Q: What is the target, and where does the binder sit?

A: It is a bacterial protein containing a DUF2442 domain. The binder, a nanobody, is modelled against a site of helices, strands and loops that mixes hydrophobic and charged side chains. Every structure and binding effect here comes from computation, with nothing measured.

Q: The target sequence is: MNPRVKAVKARDDYKLEITFSNGEVGMYDCSPLLNFGVFTELKDKIYFQQARAAHGTVVWPHEQDICPDTSYLDSVKIKKSPNKSLQRTGTKSRASTEFCRSAK

The starting nanobody, our reference unless something outperforms it, is: QVQLVESGGGLVQAGGSLRLSCAASGSIFSIKAMGWYRQAPGKQRDFLAVISRNRVLGYADSVKGRFTISRDNAKNTAYLQMNSLKVEDTAVYYCAAQESEYTDDLYWGQGTQVTVSS

Predicted complex (target, then binder):
Amino acid sequence: MNPRVKAVKARDDYKLEITFSNGEVGMYDCSPLLNFGVFTELKDKIYFQQARAAHGTVVWPHEQDICPDTSYLDSVKIKKSPNKSLQRTGTKSRASTEFCRSAK
Amino acid sequence: QVQLVESGGGLVQAGGSLRLSCAASGSIFSIKAMGWYRQAPGKQRDFLAVISRNRVLGYADSVKGRFTISRDNAKNTAYLQMNSLKVEDTAVYYCAAQESEYTDDLYWGQGTQVTVSS
């Protein structure tokens, strides 16, 4: 099971700095989303900066969210928090996982 | 230039399934993302799903759990698997492709009709 989003910070050029549940930190590029549907609202930099961690992924106020597996797999890892290998077992974010995968 | 051709539309009974295809040709190295939209008569074109070269990026809430976007890069083809179809899914379905990150321009296919009967 891929690590889930624990924290997020919006950065320049529509990138997100994401801290994952396993302590890894990655940079996720939102640029491929910006021309599609509900994600076009992310082009507003003030709105983009309202990204927050919820349900194991990144969400915005008007219910845009990123596939949680994709947020991890497509992030370029830049650092890992010191000696944090434990993942807290919590309630699975069922809705986020299922809407990003074909059957799950 | 990128050209997109949708296929796989047709008439299907409610509860049924249909798989749409979108074949891309032309300057295919420039395609960074592909998406599916639909437009019912008298309505605005609605976003459904978007996929990068190798991963699903997101779905519209209205189709989560029922529709799956996928992509076969060897065939330069995107797919939309539609399950548990409802009469309200009746629309013209359009494929879109992003060539440039610097503009809002998308390439569009001609559309394929999906009609769901009760």

Numbering each chain sequentially, what does mutating the nanobody's Val50 to Phe in CDR2 do?

A: Predicted affinity is lower. Val50 rests against target Phe36, whereas the mutant cannot be placed reliably. The ring may be too large for that space.

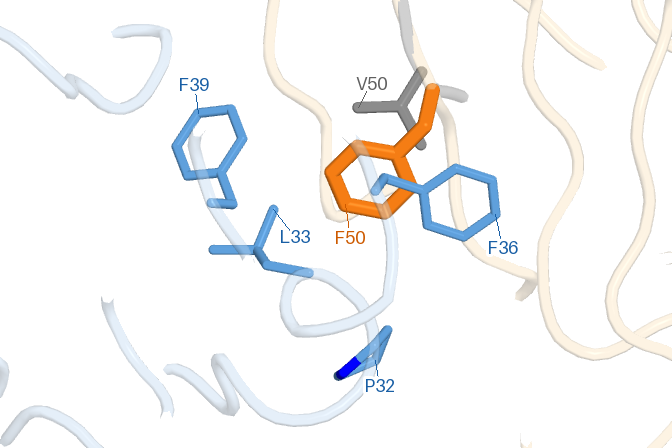
Val50 to Phe, with the old side chain gray, the new one orange, and target Pro32, Leu33, Phe36 and Phe39 blue. These views use one predicted model apiece and draw its polar contacts as dashes; some don't hold up in repeat predictions, and the text doesn't count them.

Q: What about Tyr59 to Phe, also in CDR2?

A: Predicted affinity is about the same, so Tyr stays. Either ring meets target Cys100, suggesting the hydroxyl matters little.

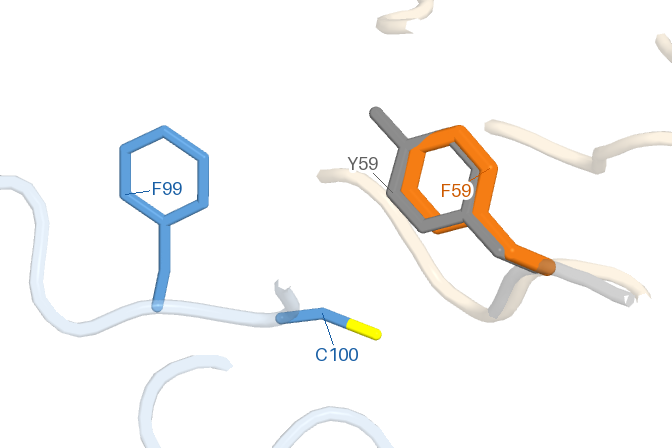
Tyr59 to Phe beside target Phe99 and Cys100.

Q: And Arg55 to Phe in that loop?

A: It is expected to make little difference and is not kept. Phe retains Arg's packing against target Thr70, Leu73 and Asp74 but loses the salt bridge to Asp74, which therefore seems dispensable.

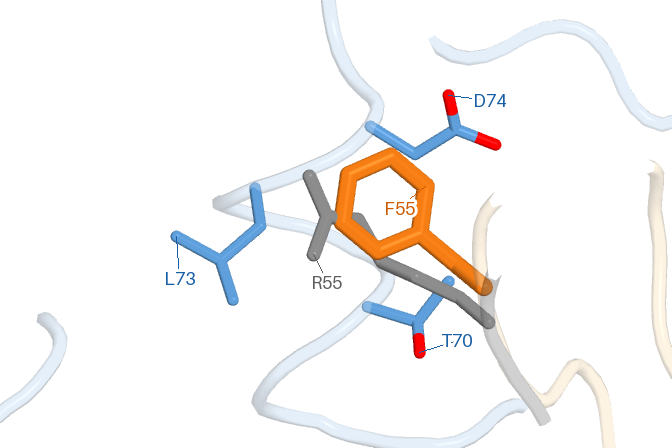
Arg55 to Phe beside target Thr70, Leu73 and Asp74.

Q: How does nearby Leu57 to Ile fare?

A: Predicted affinity is higher, making this candidate the reference. Ile keeps the backbone hydrogen bond to target Cys67 but gives up Leu's contacts with target Pro32 and Leu33. The nanobody shifts: its Ala33 and Ser52 now meet that proline, its Val50 meets that leucine, and its Arg55 loses its packing. Branching nearer the backbone may allow a better overall fit.

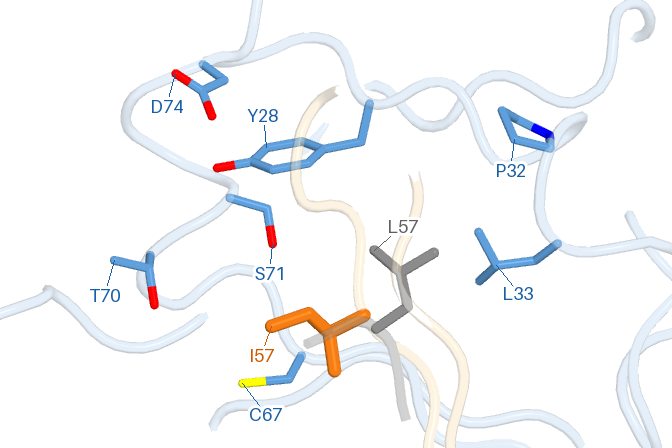
Leu57 to Ile with target Pro32, Leu33 and Cys67.

Q: What if Val50 to Tyr, Arg55 to Lys and Tyr59 to Met come together?

A: They are expected to hurt greatly, and no dependable binding arrangement emerges. In the reference, Val50 nestles among target Leu33, Phe36 and Phe39. Another ring there may crowd them, though the mutations are not separated.

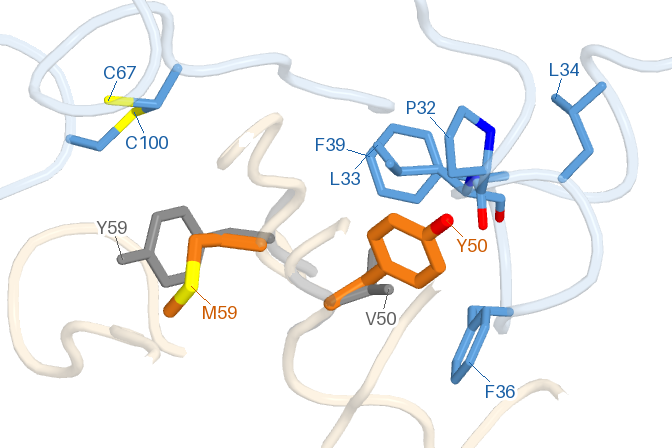
Val50 to Tyr and Tyr59 to Met, overlaid on the earlier pose, with target Leu33, Phe36, Phe39 and Cys100.

Q: And Gly35 to Thr in CDR1, Arg55 to Gly, and Leu106 to Met in CDR3?

A: Predicted affinity is much lower, with the nanobody's placement uncertain. Beforehand, its Gly35 grazes target Phe36, its Leu106 packs against that ring, and its Arg55 hardly reaches target Asp74. This candidate alone cannot assign blame.

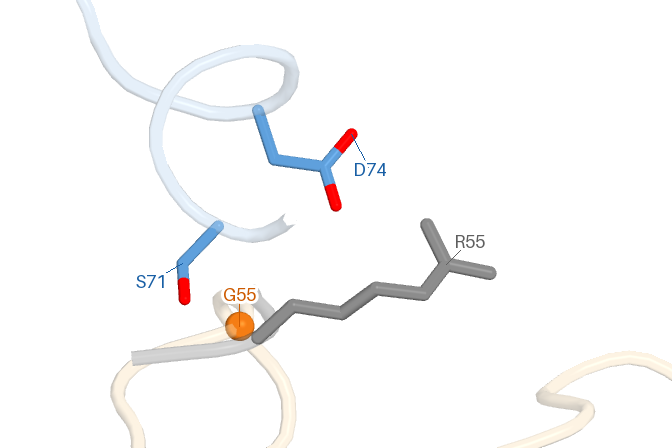
Arg55 to Gly, overlaid on the earlier pose, near target Ser71 and Asp74.

Q: How about Val50 to Leu and Asn54 to Ser in CDR2, with Thr103 to Ile in CDR3?

A: This combination is expected to hurt badly and yields no trustworthy complex. Asn54 and Thr103 only brush target Asp74 and Asn35, respectively. Enlarging the closely surrounded Val50 is therefore a plausible cause, but an unproven one.

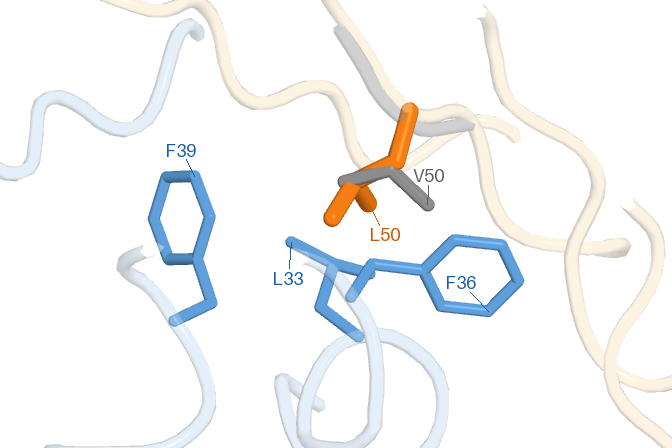
Val50 to Leu, overlaid on the earlier pose, with target Leu33, Phe36 and Phe39.

Q: What does Arg55 to Gly do alone?

A: It is expected to help, and joins the reference. A marginal contact gives way to a backbone hydrogen bond with target Asp69, while binder Val56 and Ile57 gain packing against target Ile66 and Cys100, respectively. Glycine's flexibility probably lets CDR2 settle closer. The loss in the earlier candidate containing Gly55 thus seems to involve the mutations at 35 or 106.

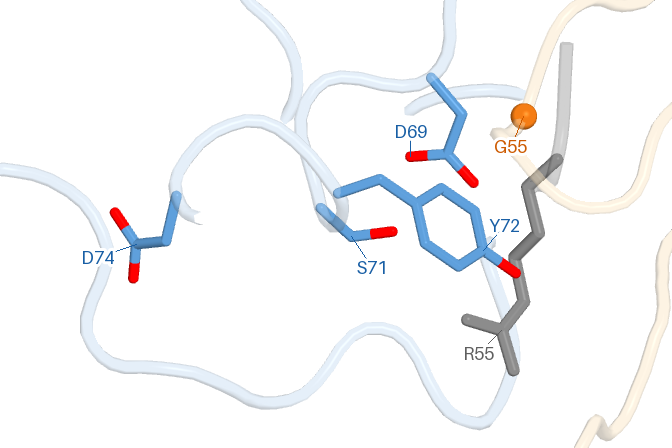
Arg55 to Gly with target Asp69, Ser71, Tyr72 and Asp74.

Q: What about Met34 to Phe in CDR1?

A: Predicted affinity is far lower. Both side chains only skim target Phe36, yet the nanobody moves. Despite some new contacts, its Gly55 loses the bond to target Asp69, and its Ala33 and Tyr37 lose packing against target Pro32 and Phe36, respectively. Position 34 usually faces a nanobody's core, so the ring may distort the binding surface from within.

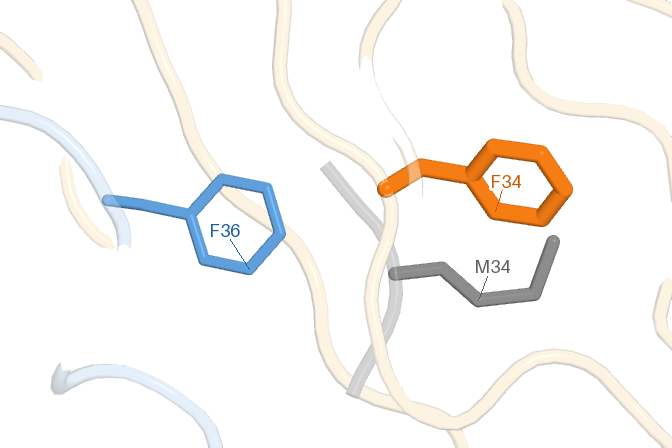
Met34 to Phe near target Phe36.

Q: And Lys32 to Ile, Val56 to Phe and Glu101 to Gly, one in each CDR?

A: They leave predicted affinity roughly level and are not adopted. Position 32 still meets target Pro32, and 101 has no lasting contact either way. Phe56 keeps Val's packing against target Tyr28, Leu33 and Ile66 and adds Pro68, with no net benefit in this combination.

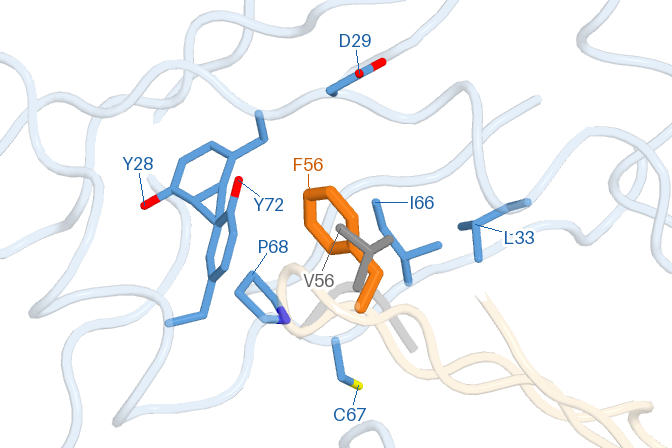
Val56 to Phe among target Tyr28, Leu33, Ile66 and Pro68.

Q: How does Arg53 to Leu in CDR2 fare?

A: It gives higher predicted affinity and is carried forward. Arg scarcely reaches target Tyr72, and Leu has no consistent partner, so the contacts do not explain the gain.

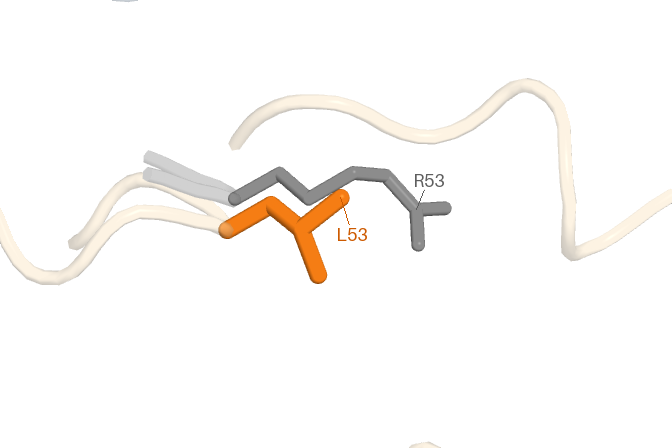
Arg53 to Leu, with no target residue close enough to draw.

Q: What happens with Ile57 to Lys?

A: That is expected to hurt. The backbone bond to target Cys67 survives, but packing against target Cys100 goes, and binder Asn54 and Gln98 also lose contacts. A flexible, charged side chain probably fits here less well than a compact hydrophobic one.

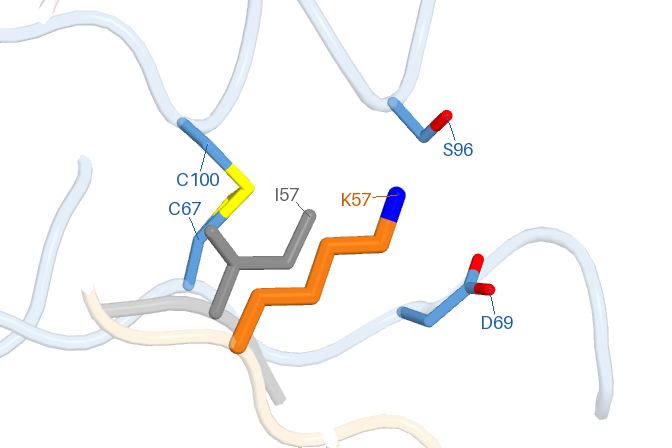
Ile57 to Lys with target Cys67, Asp69, Ser96 and Cys100.

Q: And Asn54 to Gly and Val56 to Leu, with Asp104 to Glu in CDR3?

A: Together they are expected to help, and all three enter the reference. Leu56 keeps Val's partners and adds target Cys30 and Pro68, perhaps filling that hydrophobic patch better. Gly54 gives up Asn's packing against target Tyr72, while Glu104 trades Asp's salt bridge with target Lys43 for a backbone hydrogen bond to target Asn35. No single mutation can take the credit.

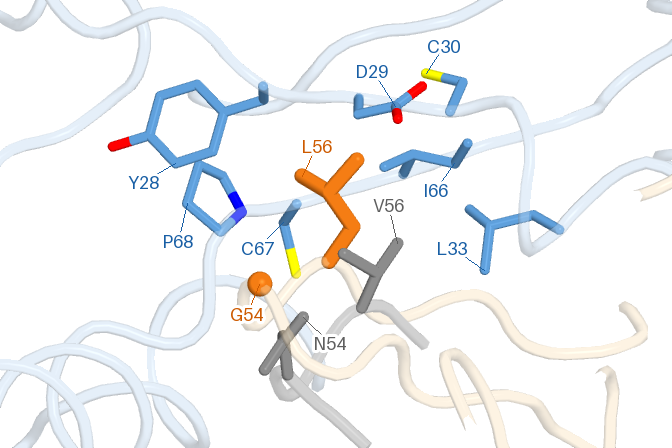
Val56 to Leu and Asn54 to Gly with target Tyr28, Cys30, Leu33, Ile66 and Pro68.

Q: What does Gln98 to Phe in CDR3 do?

A: Predicted affinity is much lower, and the modelled complex becomes unreliable. Gln lies against target Pro32 and Phe36 and hydrogen-bonds to target Asn35. A Phe side chain cannot make that bond and may also be too bulky.

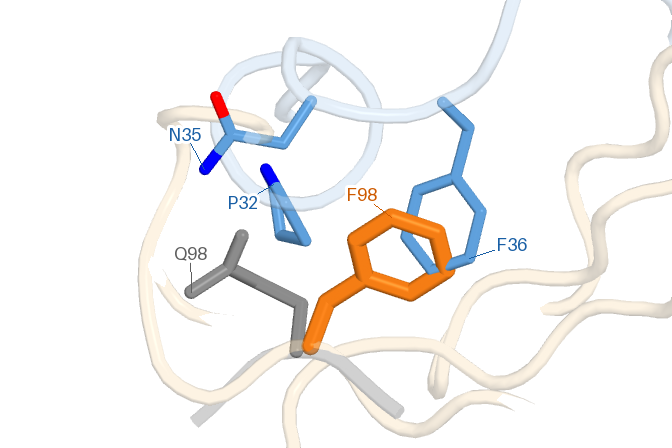
Gln98 to Phe, overlaid on the earlier pose, with target Pro32, Asn35 and Phe36.

Q: And Leu106 to Ile?

A: The swap is expected to hurt. Leu touches target Asn35 and Phe36, whereas Ile keeps only Asn35. Since the two are the same size, shape seems to decide whether the ring is reached.

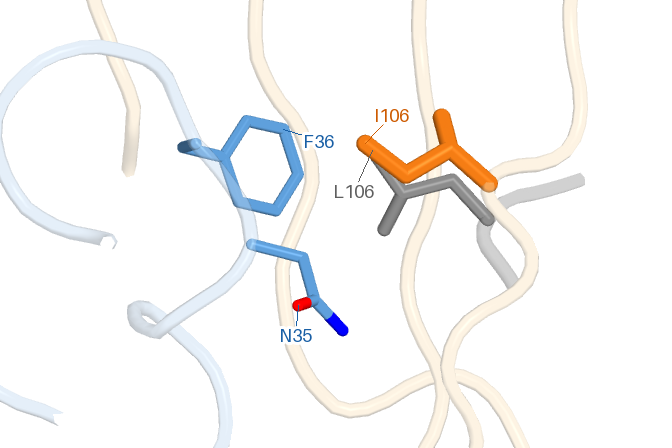
Leu106 to Ile beside target Asn35 and Phe36.

Q: How about Leu53 to Gln?

A: Predicted affinity hardly moves, so Leu stays. Each merely grazes target Tyr72 here, suggesting little direct role for this side chain.

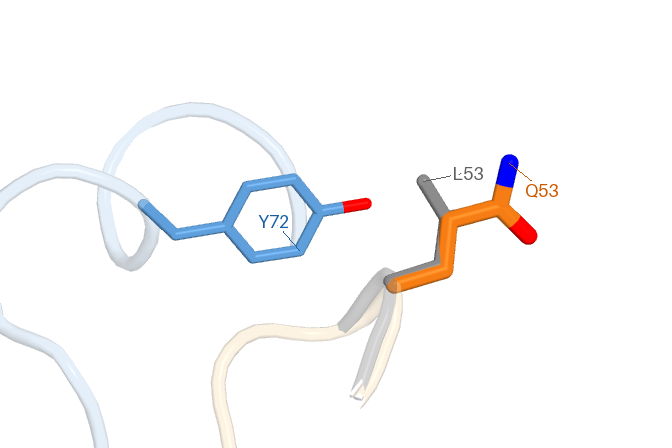
Leu53 to Gln near target Tyr72.

Q: What comes of Leu56 to Tyr?

A: Far lower predicted affinity, with no credible placement. Leu fits among target Tyr28, Cys30, Leu33, Ile66 and Pro68. Phe appears tolerated here in an earlier combination, so size alone may not explain this; burying Tyr's hydroxyl, or the since-altered loop, could matter.

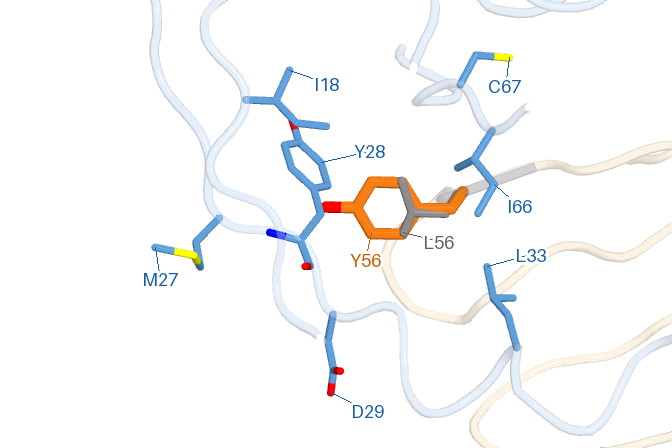
Leu56 to Tyr, overlaid on the earlier pose, with target Tyr28, Leu33 and Ile66.

Q: And Leu53 to Ser?

A: No real change is expected, and the reference stands. Ser likewise just brushes target Tyr72, and binder Lys64 loses contact with target Lys104 at no evident cost. With Leu, Gln and Ser comparable, the earlier gain may come from removing Arg.

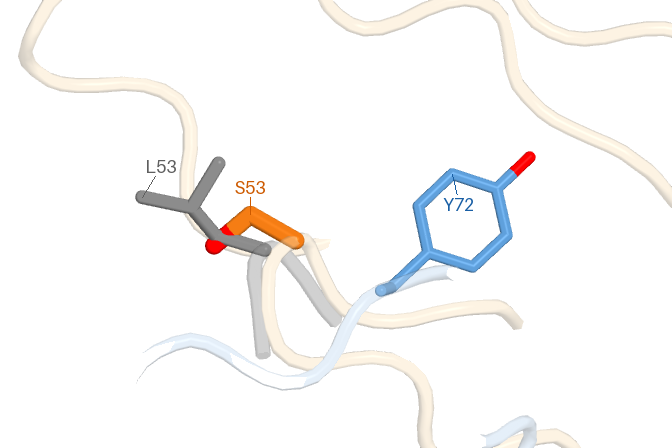
Leu53 to Ser near target Tyr72.

Q: What about Leu56 to Tyr with Tyr102 to Arg and Leu106 to Lys in CDR3?

A: They are expected to hurt severely, leaving the binding arrangement unresolved. Tyr102 normally lies against target Tyr14, Ser31 and Leu34, and Leu106 against target Asn35 and Phe36. Positive charges may suit those surfaces poorly, but Tyr56 alone already gives a large predicted loss.

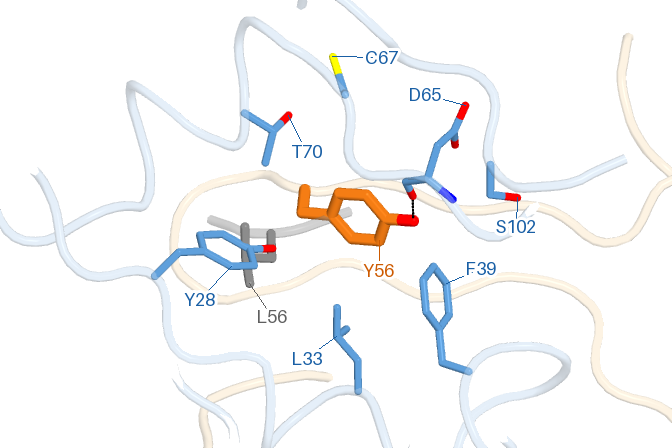
Leu56 to Tyr with target Tyr28, Leu33, Phe39 and Cys67.

Q: Which candidate is best overall?

A: The one carrying Arg53 to Leu, Asn54 to Gly, Arg55 to Gly, Val56 to Leu, Leu57 to Ile and Asp104 to Glu. Its predicted affinity is far higher than the starting nanobody's, and its interface is modelled with confidence.

Its sequence is: QVQLVESGGGLVQAGGSLRLSCAASGSIFSIKAMGWYRQAPGKQRDFLAVISLGGLIGYADSVKGRFTISRDNAKNTAYLQMNSLKVEDTAVYYCAAQESEYTEDLYWGQGTQVTVSS

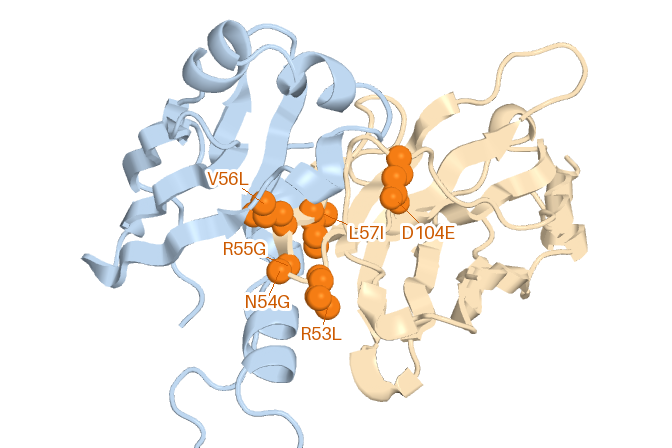
The whole final complex, with the target pale blue, the binder pale orange, and side chains that differ from the start as orange spheres.

Q: What does this target want from a binder?

A: The predictions favor a CDR2 that hydrogen-bonds backbone to backbone with target Asp69 and Cys67, through a flexible Gly55 and a compact, hydrophobic Ile57. Between them, Leu56 covers the patch around target Tyr28, Leu33 and Ile66.

They also favor enclosing target Phe36 with the binder's small Ala33 and Val50, aromatic framework residues Tyr37 and Phe47, and Leu106. In CDR3, polar Gln98 and the backbones of Tyr102 and Glu104 hydrogen-bond to target Asn35.

On the binder, they argue against larger residues at 50, Phe at 34 or 98, Tyr at 56, Lys at 57 and Ile at 106. Position 53 is forgiving, with all three uncharged residues tried appearing preferable to Arg.